# Editing a minibinder against GrpE

The target was the protein GrpE from Atribacterota: MARQKEDEINKDGDMKMNNQKEEPKVINENETLGCDEISIEELKNTCEEYRNTAEEYKKKSEEYLKNLKSLKAEFENYRKRETQYRESFIKSSNRDLILKLLPVMDDMDNAILESKKNEVHQSYIEGAELIYRKLLNILEKEGVRQITTLGEKFDPKYHEAMMTISSPDYEDYAIVDELRKGYVLNEEVLRAAQVSVNRWDKNEKER

The starting design was a 79-residue minibinder: MEEKKLIKILEKALKKIEEAYEEIKKFKERIKKFPDGDSGSDSKPKRQLRILDDIIKELEDIIKLLKRFLRRLRRRRRR

Predicted starting complex, target first:
């Protein structure tokens, strides 16, 4: 590492205030003695050394600045990655928390279904439906929606066929029953809906 | 008789809701330990904390409602 000998001082007494120096001044050799020719050559060599040293310091300064900019960029990239990691952790953890609420939705669905089957007092059914709706609103505020099943054709992206039936009353691949609700979070399927699917194959009649 | 089945299903749901509620509170406490950085304003962790607070409050309200509903169902069963 080169050291600057007098980088900060351009003011070795001759100053700069009323500088009488003038470049490049050649003093007339006939003024006195020939020592000025030797002194002029030594001054040229000294100026060239200082110029070369200044160029080296300039190059090192530019190199250090470039290295500092590179280090700053690396640090900013590191911080960006840490921020993205924290955001990904939060997103994944929210997804896991929503998944824990889905079995509650299933229990509430079963409670409402059993109450309707057994003709339990209507006020109890309405109470259970109110609680179900409040839970569903929490999920919807987080971007969750229920997967559409009845009246749709089976789509393996959204539905899981748990049973098949064969009936001429339905189209092939029609969803005829919903066994468990499915849910989507934004654009990602959290849980496929479990359904019963109609498979109507005319070749079954020929068997 | 069938009110007994409804009570059991609702008790199961309440327990699961209370478990989810506690998990959300634990997650909130973990997020509070994230460094704030120097935003001093609306950073993503602080916004997430406010969202979690709203969910926690809504779950608390649902838990209270479900407990009242269960008490009414149990009272009628005793008659």
């Amino acid at each position: 590492m080169a050291r600057q000998k007098e980088d900060e001082i351009n003011k070795d007494g001759d100053m700069k205030m009323n500088n009488q120096k003038e470049e490049p001044k050649v003093i007339n050799e006939n003024e006195t003695l020939g020592c000025d020719e030797i002194s002029i050559e030594e001054l040229k060599n000294t100026c060239e050394e200082y110029r070369n040293t200044a160029e080296e310091y300039k190059k090192k300064s530019e190199e250090y600045l470039k290295n500092l900019k590179s280090l700053k960029a690396e640090f900013e990239n590191y911080r960006k990655r840490e921020t993205q990691y924290r955001e990904s952790f939060i997103k994944s953890s929210n997804r896991d928390l929503i998944l824990k609420l889905l079995p509650v939705m299933d229990d509430m669905d079963n409670a409402i279904l059993e109450s309707k089957k057994n003709e339990v007092h209507q006020s109890y059914i309405e109470g259970a439906e109110l609680i179900y709706r409040k839970l569903l609103n929490i999920l919807e505020k987080e971007g969750v929606r229920q997967i559409t099943t009845l009246g749709e054709k089976f789509d393996p992206k959204y539905h899981e066929a748990m049973m098949t039936i064969s009936s001429p009353d339905y189209e092939d691949y029609a969803i005829v029953d919903e066994l468990r609700k499915g849910y989507v979070l934004n654009e990602e399927v959290l849980r496929a809906a479990q359904v019963s699917v109609n498979r109507w194959d005319k070749n079954e009649k020929e068997r | 008789m069938e009110e007994k089945k409804l009570i059991k299903i609702l008790e199961k749901a309440l327990k699961k809701i209370e478990e989810a509620y506690e998990e959300i509170k634990k997650f909130k406490e973990r997020i509070k330990k994230f460094p704030d950085g120097d935003s001093g304003s609306d950073s993503k962790p602080k916004r997430q904390l406010r969202i979690l607070d709203d969910i926690i409050k809504e779950l608390e309200d649902i838990i209270k409602l479900l407990k009242r509903f269960l008490r009414r169902l149990r009272r009628r069963r005793r008659r």

All structures here are computer models, and all binding outcomes are predictions drawn from them, not measurements.

## Helix 1 and the target's D107

The first candidate carried E2H and K16I, both in the binder's first helix. E2 had rested against target N118, while K16 lay across target P103 and V104 and formed a salt bridge with D107. With these edits in place, the binder was predicted to fall far short of the starting design, which remained the working design. The model could not place it reliably. Isoleucine cannot form a salt bridge, a plausible cost, though the two edits were not separated.

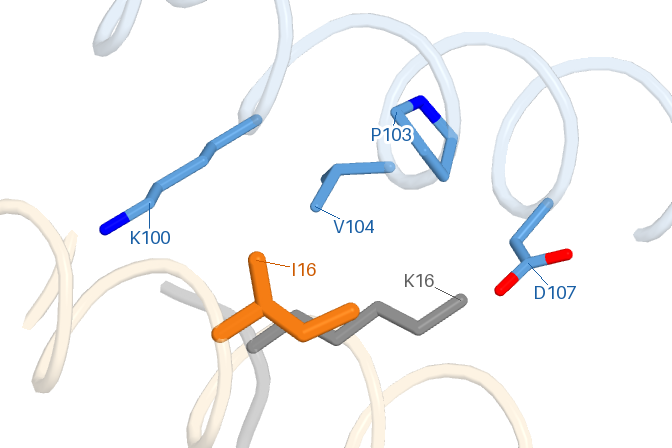
Binder edit K16I beside target K100, P103, V104 and D107, with the old side chain in gray, the new one in orange and target residues in blue. Throughout, dashed lines are the polar contacts of just the one model drawn; the discussion ignores those that don't recur across predictions.

## The far end of helix 2

Next came L73I, at a helix 2 leucine that touched target Y124. Carrying it, the binder was predicted to bind about as well as the working design, and the edit was set aside. I73 still met Y124. Binder L6 gained a contact with that tyrosine, while binder R76 lost its hydrogen bond to it. Either hydrophobic shape seemed acceptable here.

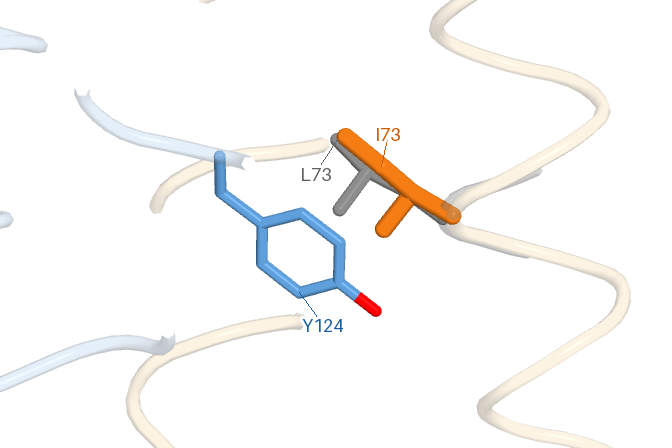
Binder edit L73I next to target Y124.

L66I made the same swap two turns earlier, where leucine sat against target I131. According to the prediction, it made the binder worse at holding the target, and L66 stayed. I66 also reached I131, so the contacts do not explain the loss. Isoleucine branches closer to the backbone and may have fitted this spot less comfortably.

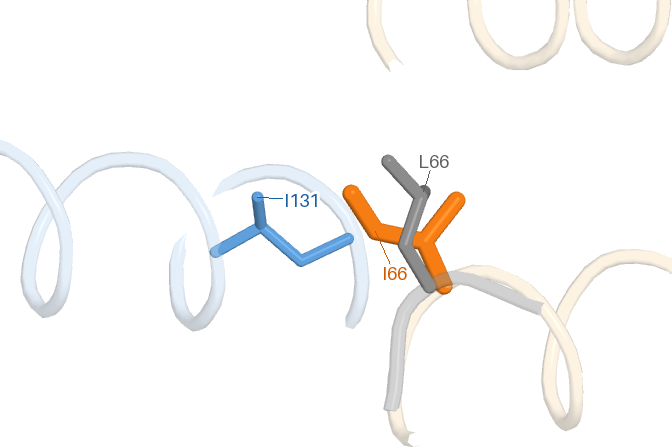
Binder edit L66I next to target I131.

## Along helix 1

Another candidate combined E2L, K16W and F27L. E2 had touched target N118, K16 had paired with D107, and F27 had nestled among F89, I90, S93 and L97. The predicted effect was a sharp reduction in binding, and none of the edits was kept. No dependable bound arrangement emerged. Losing the lysine's charge or the phenylalanine's broad ring could each have hurt.

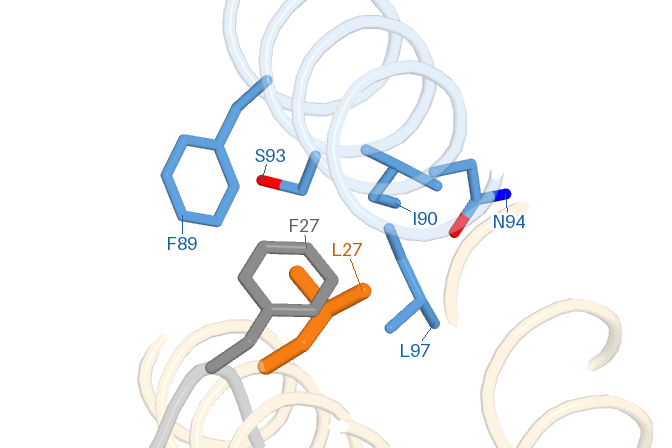
Binder edit F27L among target F89, I90, S93, N94 and L97.

E2L was then tried alone, replacing the glutamate beside target N118. Predicted binding strength was level with the working design, which kept E2. The leucine touched N118 too, so the charge appeared dispensable. This points to K16W, F27L or both as the source of the previous loss.

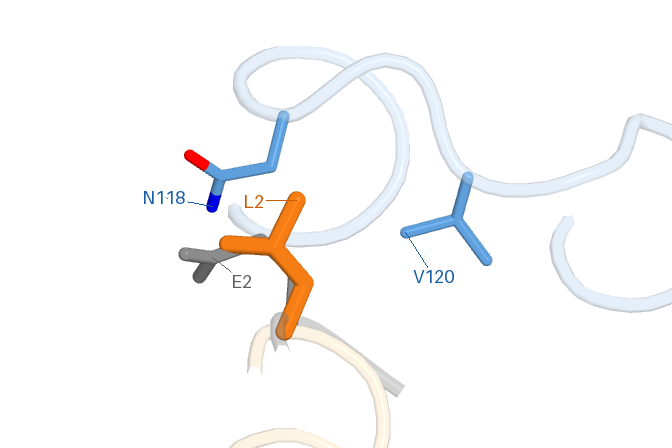
Binder edit E2L near target N118 and V120.

## Position 55 and the target's F89 patch

I55E put an acid into helix 2, where isoleucine had contacted target I138 and E142. It was evaluated for its effect on binding, and the computed verdict was strongly favorable, so this candidate became the working design. E55 kept both contacts, despite bringing its negative charge close to E142. Elsewhere, binder F27 reached target N94 and binder P45 reached I90, while binder L65 lost I131. Like charges should repel, so the local contacts do not explain the gain. The binder may have settled slightly differently overall.

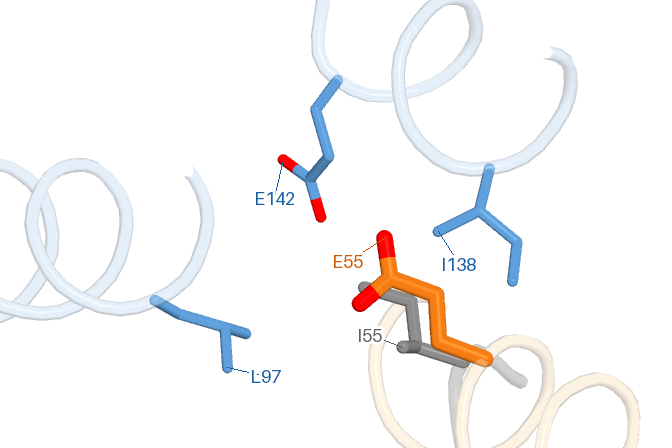
Binder edit I55E with target L97, I138 and E142.

R30Q changed a helix 1 arginine that leaned on target F89. With glutamine in place, the binder matched the working design in the prediction, and R30 was retained. Q30 still touched F89, although binder K16 lost its close packing with target D107. The contact with F89 probably needed no positive charge.

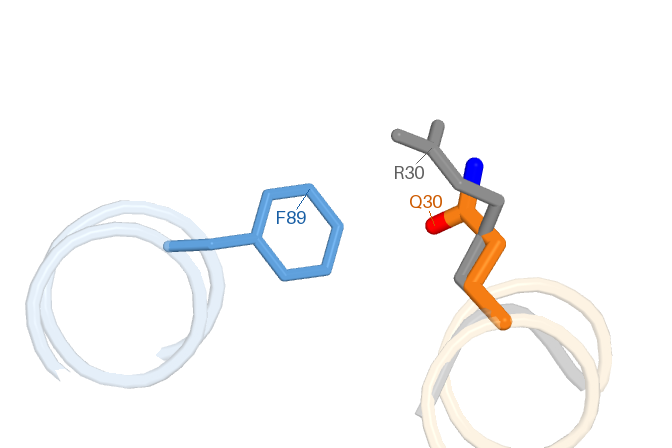
Binder edit R30Q beside target F89.

E55L replaced the glutamate lying against target I138 and E142. Carrying leucine, the binder was expected to be much weaker than the working design, so E55 stayed. L55 touched only I138. Binder F27 lost target N94 and binder L65 regained I131, reversing shifts seen with I55E. Since both isoleucine and leucine fared far worse than glutamate, this site may prefer a polar side chain, even beside a target acid.

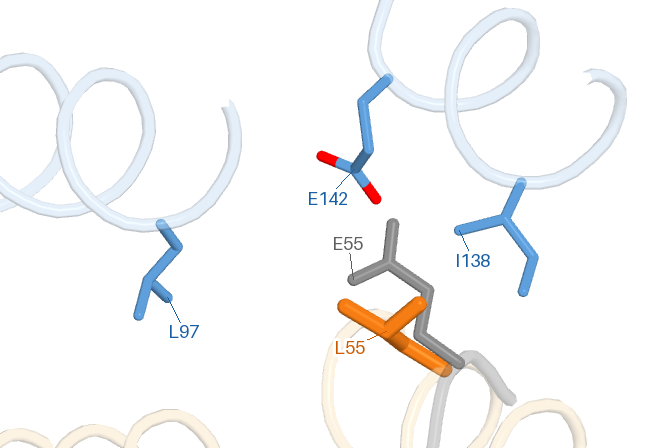
Binder edit E55L with target L97, I138 and E142.

## The middle of the interface

A20G removed a helix 1 methyl group that touched target L101. According to the prediction, this left the binder far worse at holding the target, and the edit was dropped. G20 made no lasting contact, and contacts shifted along the helix, with binder L6, I9 and K16 losing target A111, E114 and P103, respectively. Glycine offers no side chain and tends to destabilize helices, and either could have mattered.

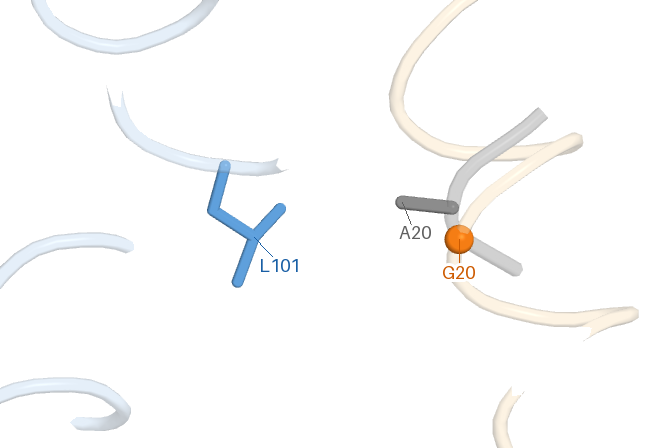
Binder edit A20G beside target L101.

I9Y, L59F and L73I arrived together. I9 had contacted target D107, N110, A111 and E114, while L59 touched I138 and L73 touched Y124. Their predicted effect was to improve binding, and all three entered the working design. Y9 kept its predecessor's neighbors except D107, F59 reached L101 as well as I138, and I73 stayed on Y124. Binder A13 and I17 also picked up target M108 and L135. The larger rings may have filled the interface better. L73I had been neutral earlier, which points toward the aromatic edits without singling out either.

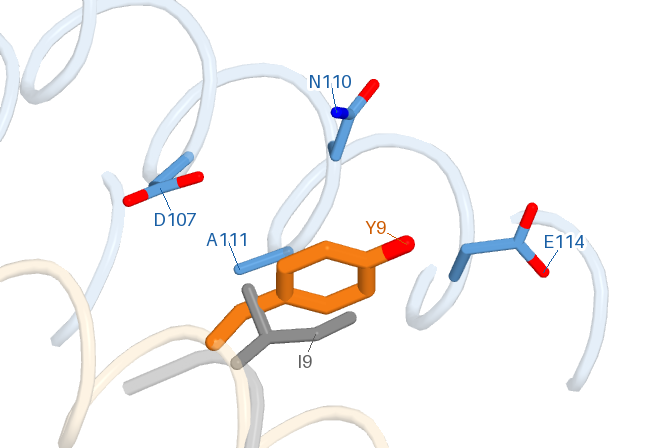
Binder edit I9Y with target D107, N110, A111 and E114.

The following candidate carried F59D, R72L and R76H, all in helix 2. F59 had spanned target L101 and I138, whereas both arginines only grazed S123 and Y124, with R76 also near H121. Predicted binding strength was far below that of the working design, which stood unchanged. The model found no convincing way to seat the binder. Putting a charge between hydrophobic side chains is costly, making F59D the likeliest cause, though it was not tested alone.

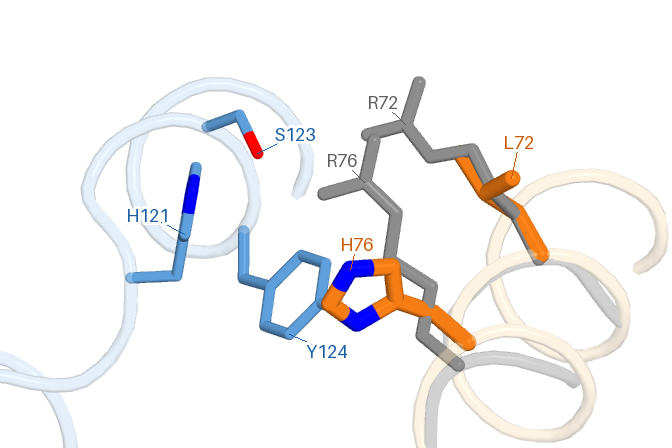
Binder edits R76H and R72L, overlaid on the working design's pose, near target H121, S123 and Y124.

L10K and P45F changed one residue in each helix. L10 had rested on target M108, and P45 on target I90. The computed verdict on the pair was strongly unfavorable, and both were discarded. The binder's position was again too uncertain to read contacts from. Lysine may have brought a charge into a hydrophobic patch, or phenylalanine may have crowded the proline's site.

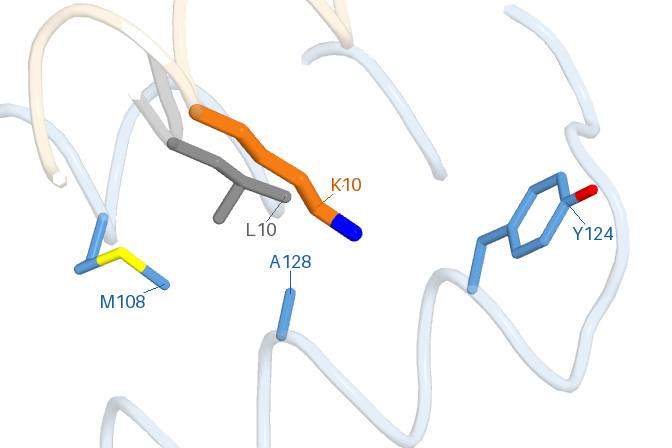
Binder edit L10K with target M108, Y124 and A128.

## The loop and the edges

S41A altered the loop between the binder's helices, at a serine with no consistent target contact. With alanine in place, the binder was predicted to perform like the working design, and S41 remained. A41 made no consistent contact either, which probably explains why so little changed.

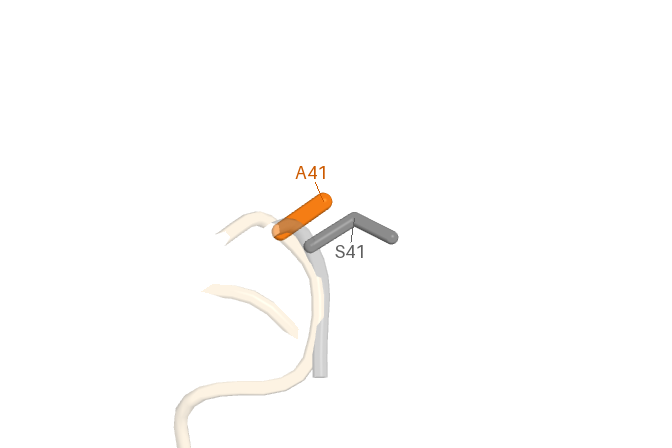
Binder edit S41A, with no target residue close enough to be drawn.

Y9I, R72N and R76W were tried next. Y9 had covered target N110, A111 and E114, and the two arginines had sat loosely near S123 and Y124. Carrying these edits, the binder was expected to be far weaker, so the working design kept its residues. I9 touched only D107 and A111, N72 had no stable partner, and W76 lay against S123 and Y124. Binder L6, L10 and K12 lost target A111, M108 and D107, respectively. That loosening of helix 1 suggests the tyrosine was useful, but the arginine edits may share the blame.

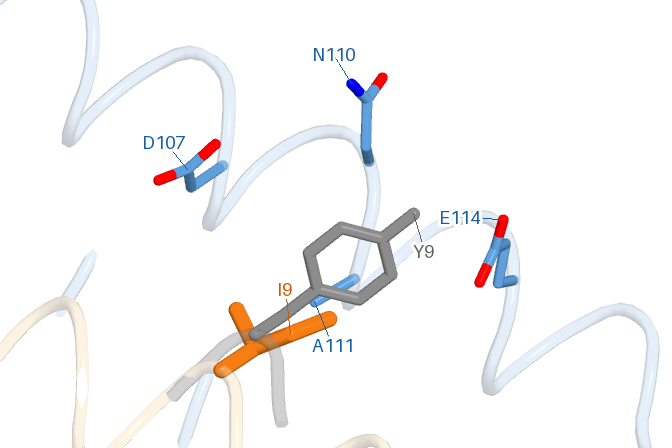
Binder edit Y9I with target D107, N110, A111 and E114.

K44I replaced a lysine near the start of helix 2 that touched target E87. According to the prediction, the binder became no better or worse at holding the target, and the edit was not adopted. I44 also touched E87. The lysine had formed no salt bridge there in the working design, so its charge probably contributed little.

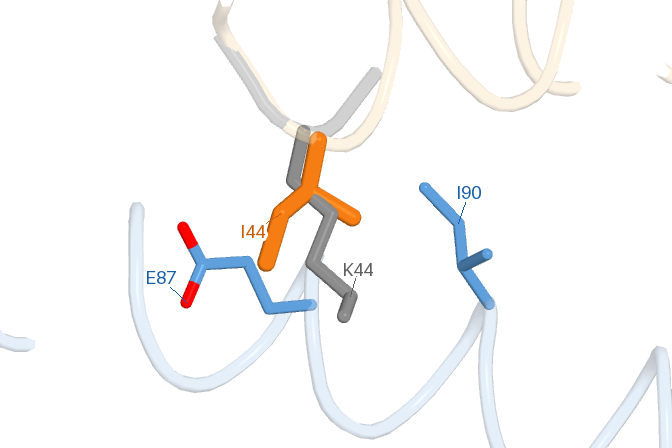
Binder edit K44I near target E87 and I90.

## The target-facing side of helix 1

A20G was tried on the current working design, where the alanine only brushed target L97 and L101. Its predicted effect was to reduce binding, though less severely than before, and A20 stayed. G20 again had no lasting partner, and binder K16 again lost target P103. A loss from so light a contact suggests that alanine helped partly by keeping the helix in shape.

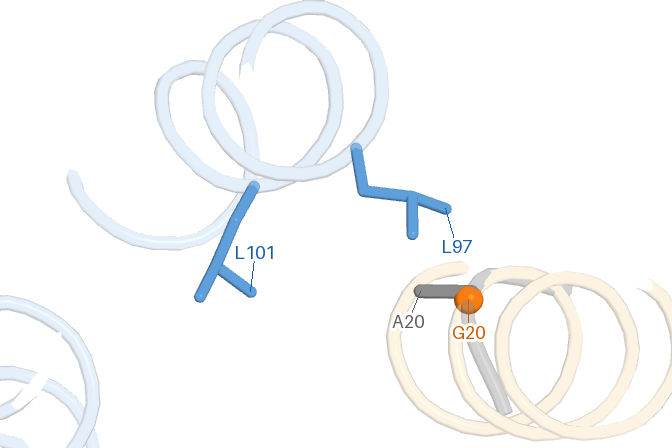
Binder edit A20G near target L97 and L101.

E2G and L6F changed the tip of helix 1, where E2 touched target N118 and L6 touched A111 and Y124. Predicted binding strength was higher than for the working design, and this candidate took its place. G2 only skimmed E114 and N118, while F6 kept the leucine's contacts and added S115 and A128. Binder E3, Y9 and L10 gained target V120, D107 and A111, respectively. The ring filling more space is the likelier explanation, although neither edit was isolated.

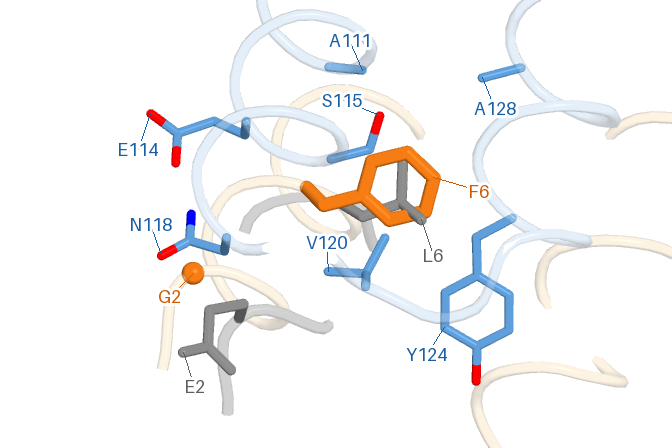
Binder edits L6F and E2G with target A111, E114, S115, N118, V120, Y124 and A128.

K12R, E23Y and I51K formed another candidate. K12 had touched target D107, E23 had touched K100, and I51 had been only marginally in reach of E142. The computed verdict was neutral, and the edits were left out. R12 formed a salt bridge with D107. Y23 spread over S93, D96, L97 and K100 and hydrogen-bonded to the backbone of S93. K51 found no regular partner, and binder K16 lost target V104. Gains and losses may have canceled, or the new contacts may have been worth little.

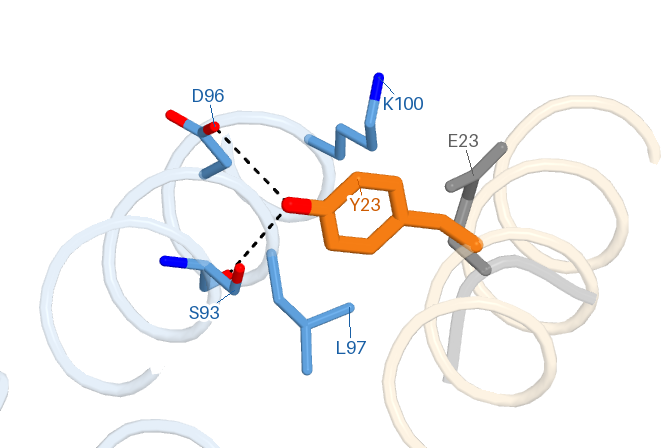
Binder edit E23Y with target S93, D96, L97 and K100.

## What GrpE wants from a binder

The best design carried E2G, L6F, I9Y, I55E, L59F and L73I. It was predicted to bind far better than the starting design, with a confidently modeled interface.

Its sequence was: MGEKKFIKYLEKALKKIEEAYEEIKKFKERIKKFPDGDSGSDSKPKRQLRILDDEIKEFEDIIKLLKRFLRRIRRRRRR

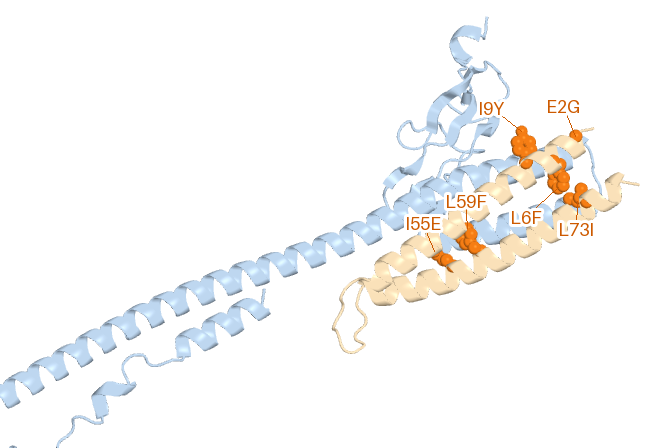
The final complex, with the target in pale blue, the binder in pale orange and side chains that differ from the start as orange spheres.

The predictions favor two helices laying hydrophobic side chains along the target's helical surface. They favor aromatic rings at binder position 6, between target A111, Y124 and A128; at 9, over N110, A111 and E114; and at 59, spanning L101 and I138. Each ring arrived with other edits, so its individual value remains an inference. Binder L10 on target M108, F27 and F34 around F89 and I90, and I62, L65 and F69 along the stretch from Y124 to L135 supplied much of the remaining modeled contact.

Single edits gave the clearest preferences: glutamate over isoleucine or leucine at binder position 55, alanine over glycine at 20, and leucine over isoleucine at 66. The models also retained salt bridges from binder K16 to target D107 and from binder E58 to target K141, plus a hydrogen bond from binder Q48 to target N94. Binder positions 2, 30, 41, 44 and 73 tolerated the substitutions tried there alone.

The predictions argue against glycine in the middle of helix 1 and an aliphatic side chain at 55. Less directly, they discourage charges at 10 or 59, losing the lysine at 16, and replacing both arginines at 72 and 76. Extra contacts alone did not guarantee better predicted binding.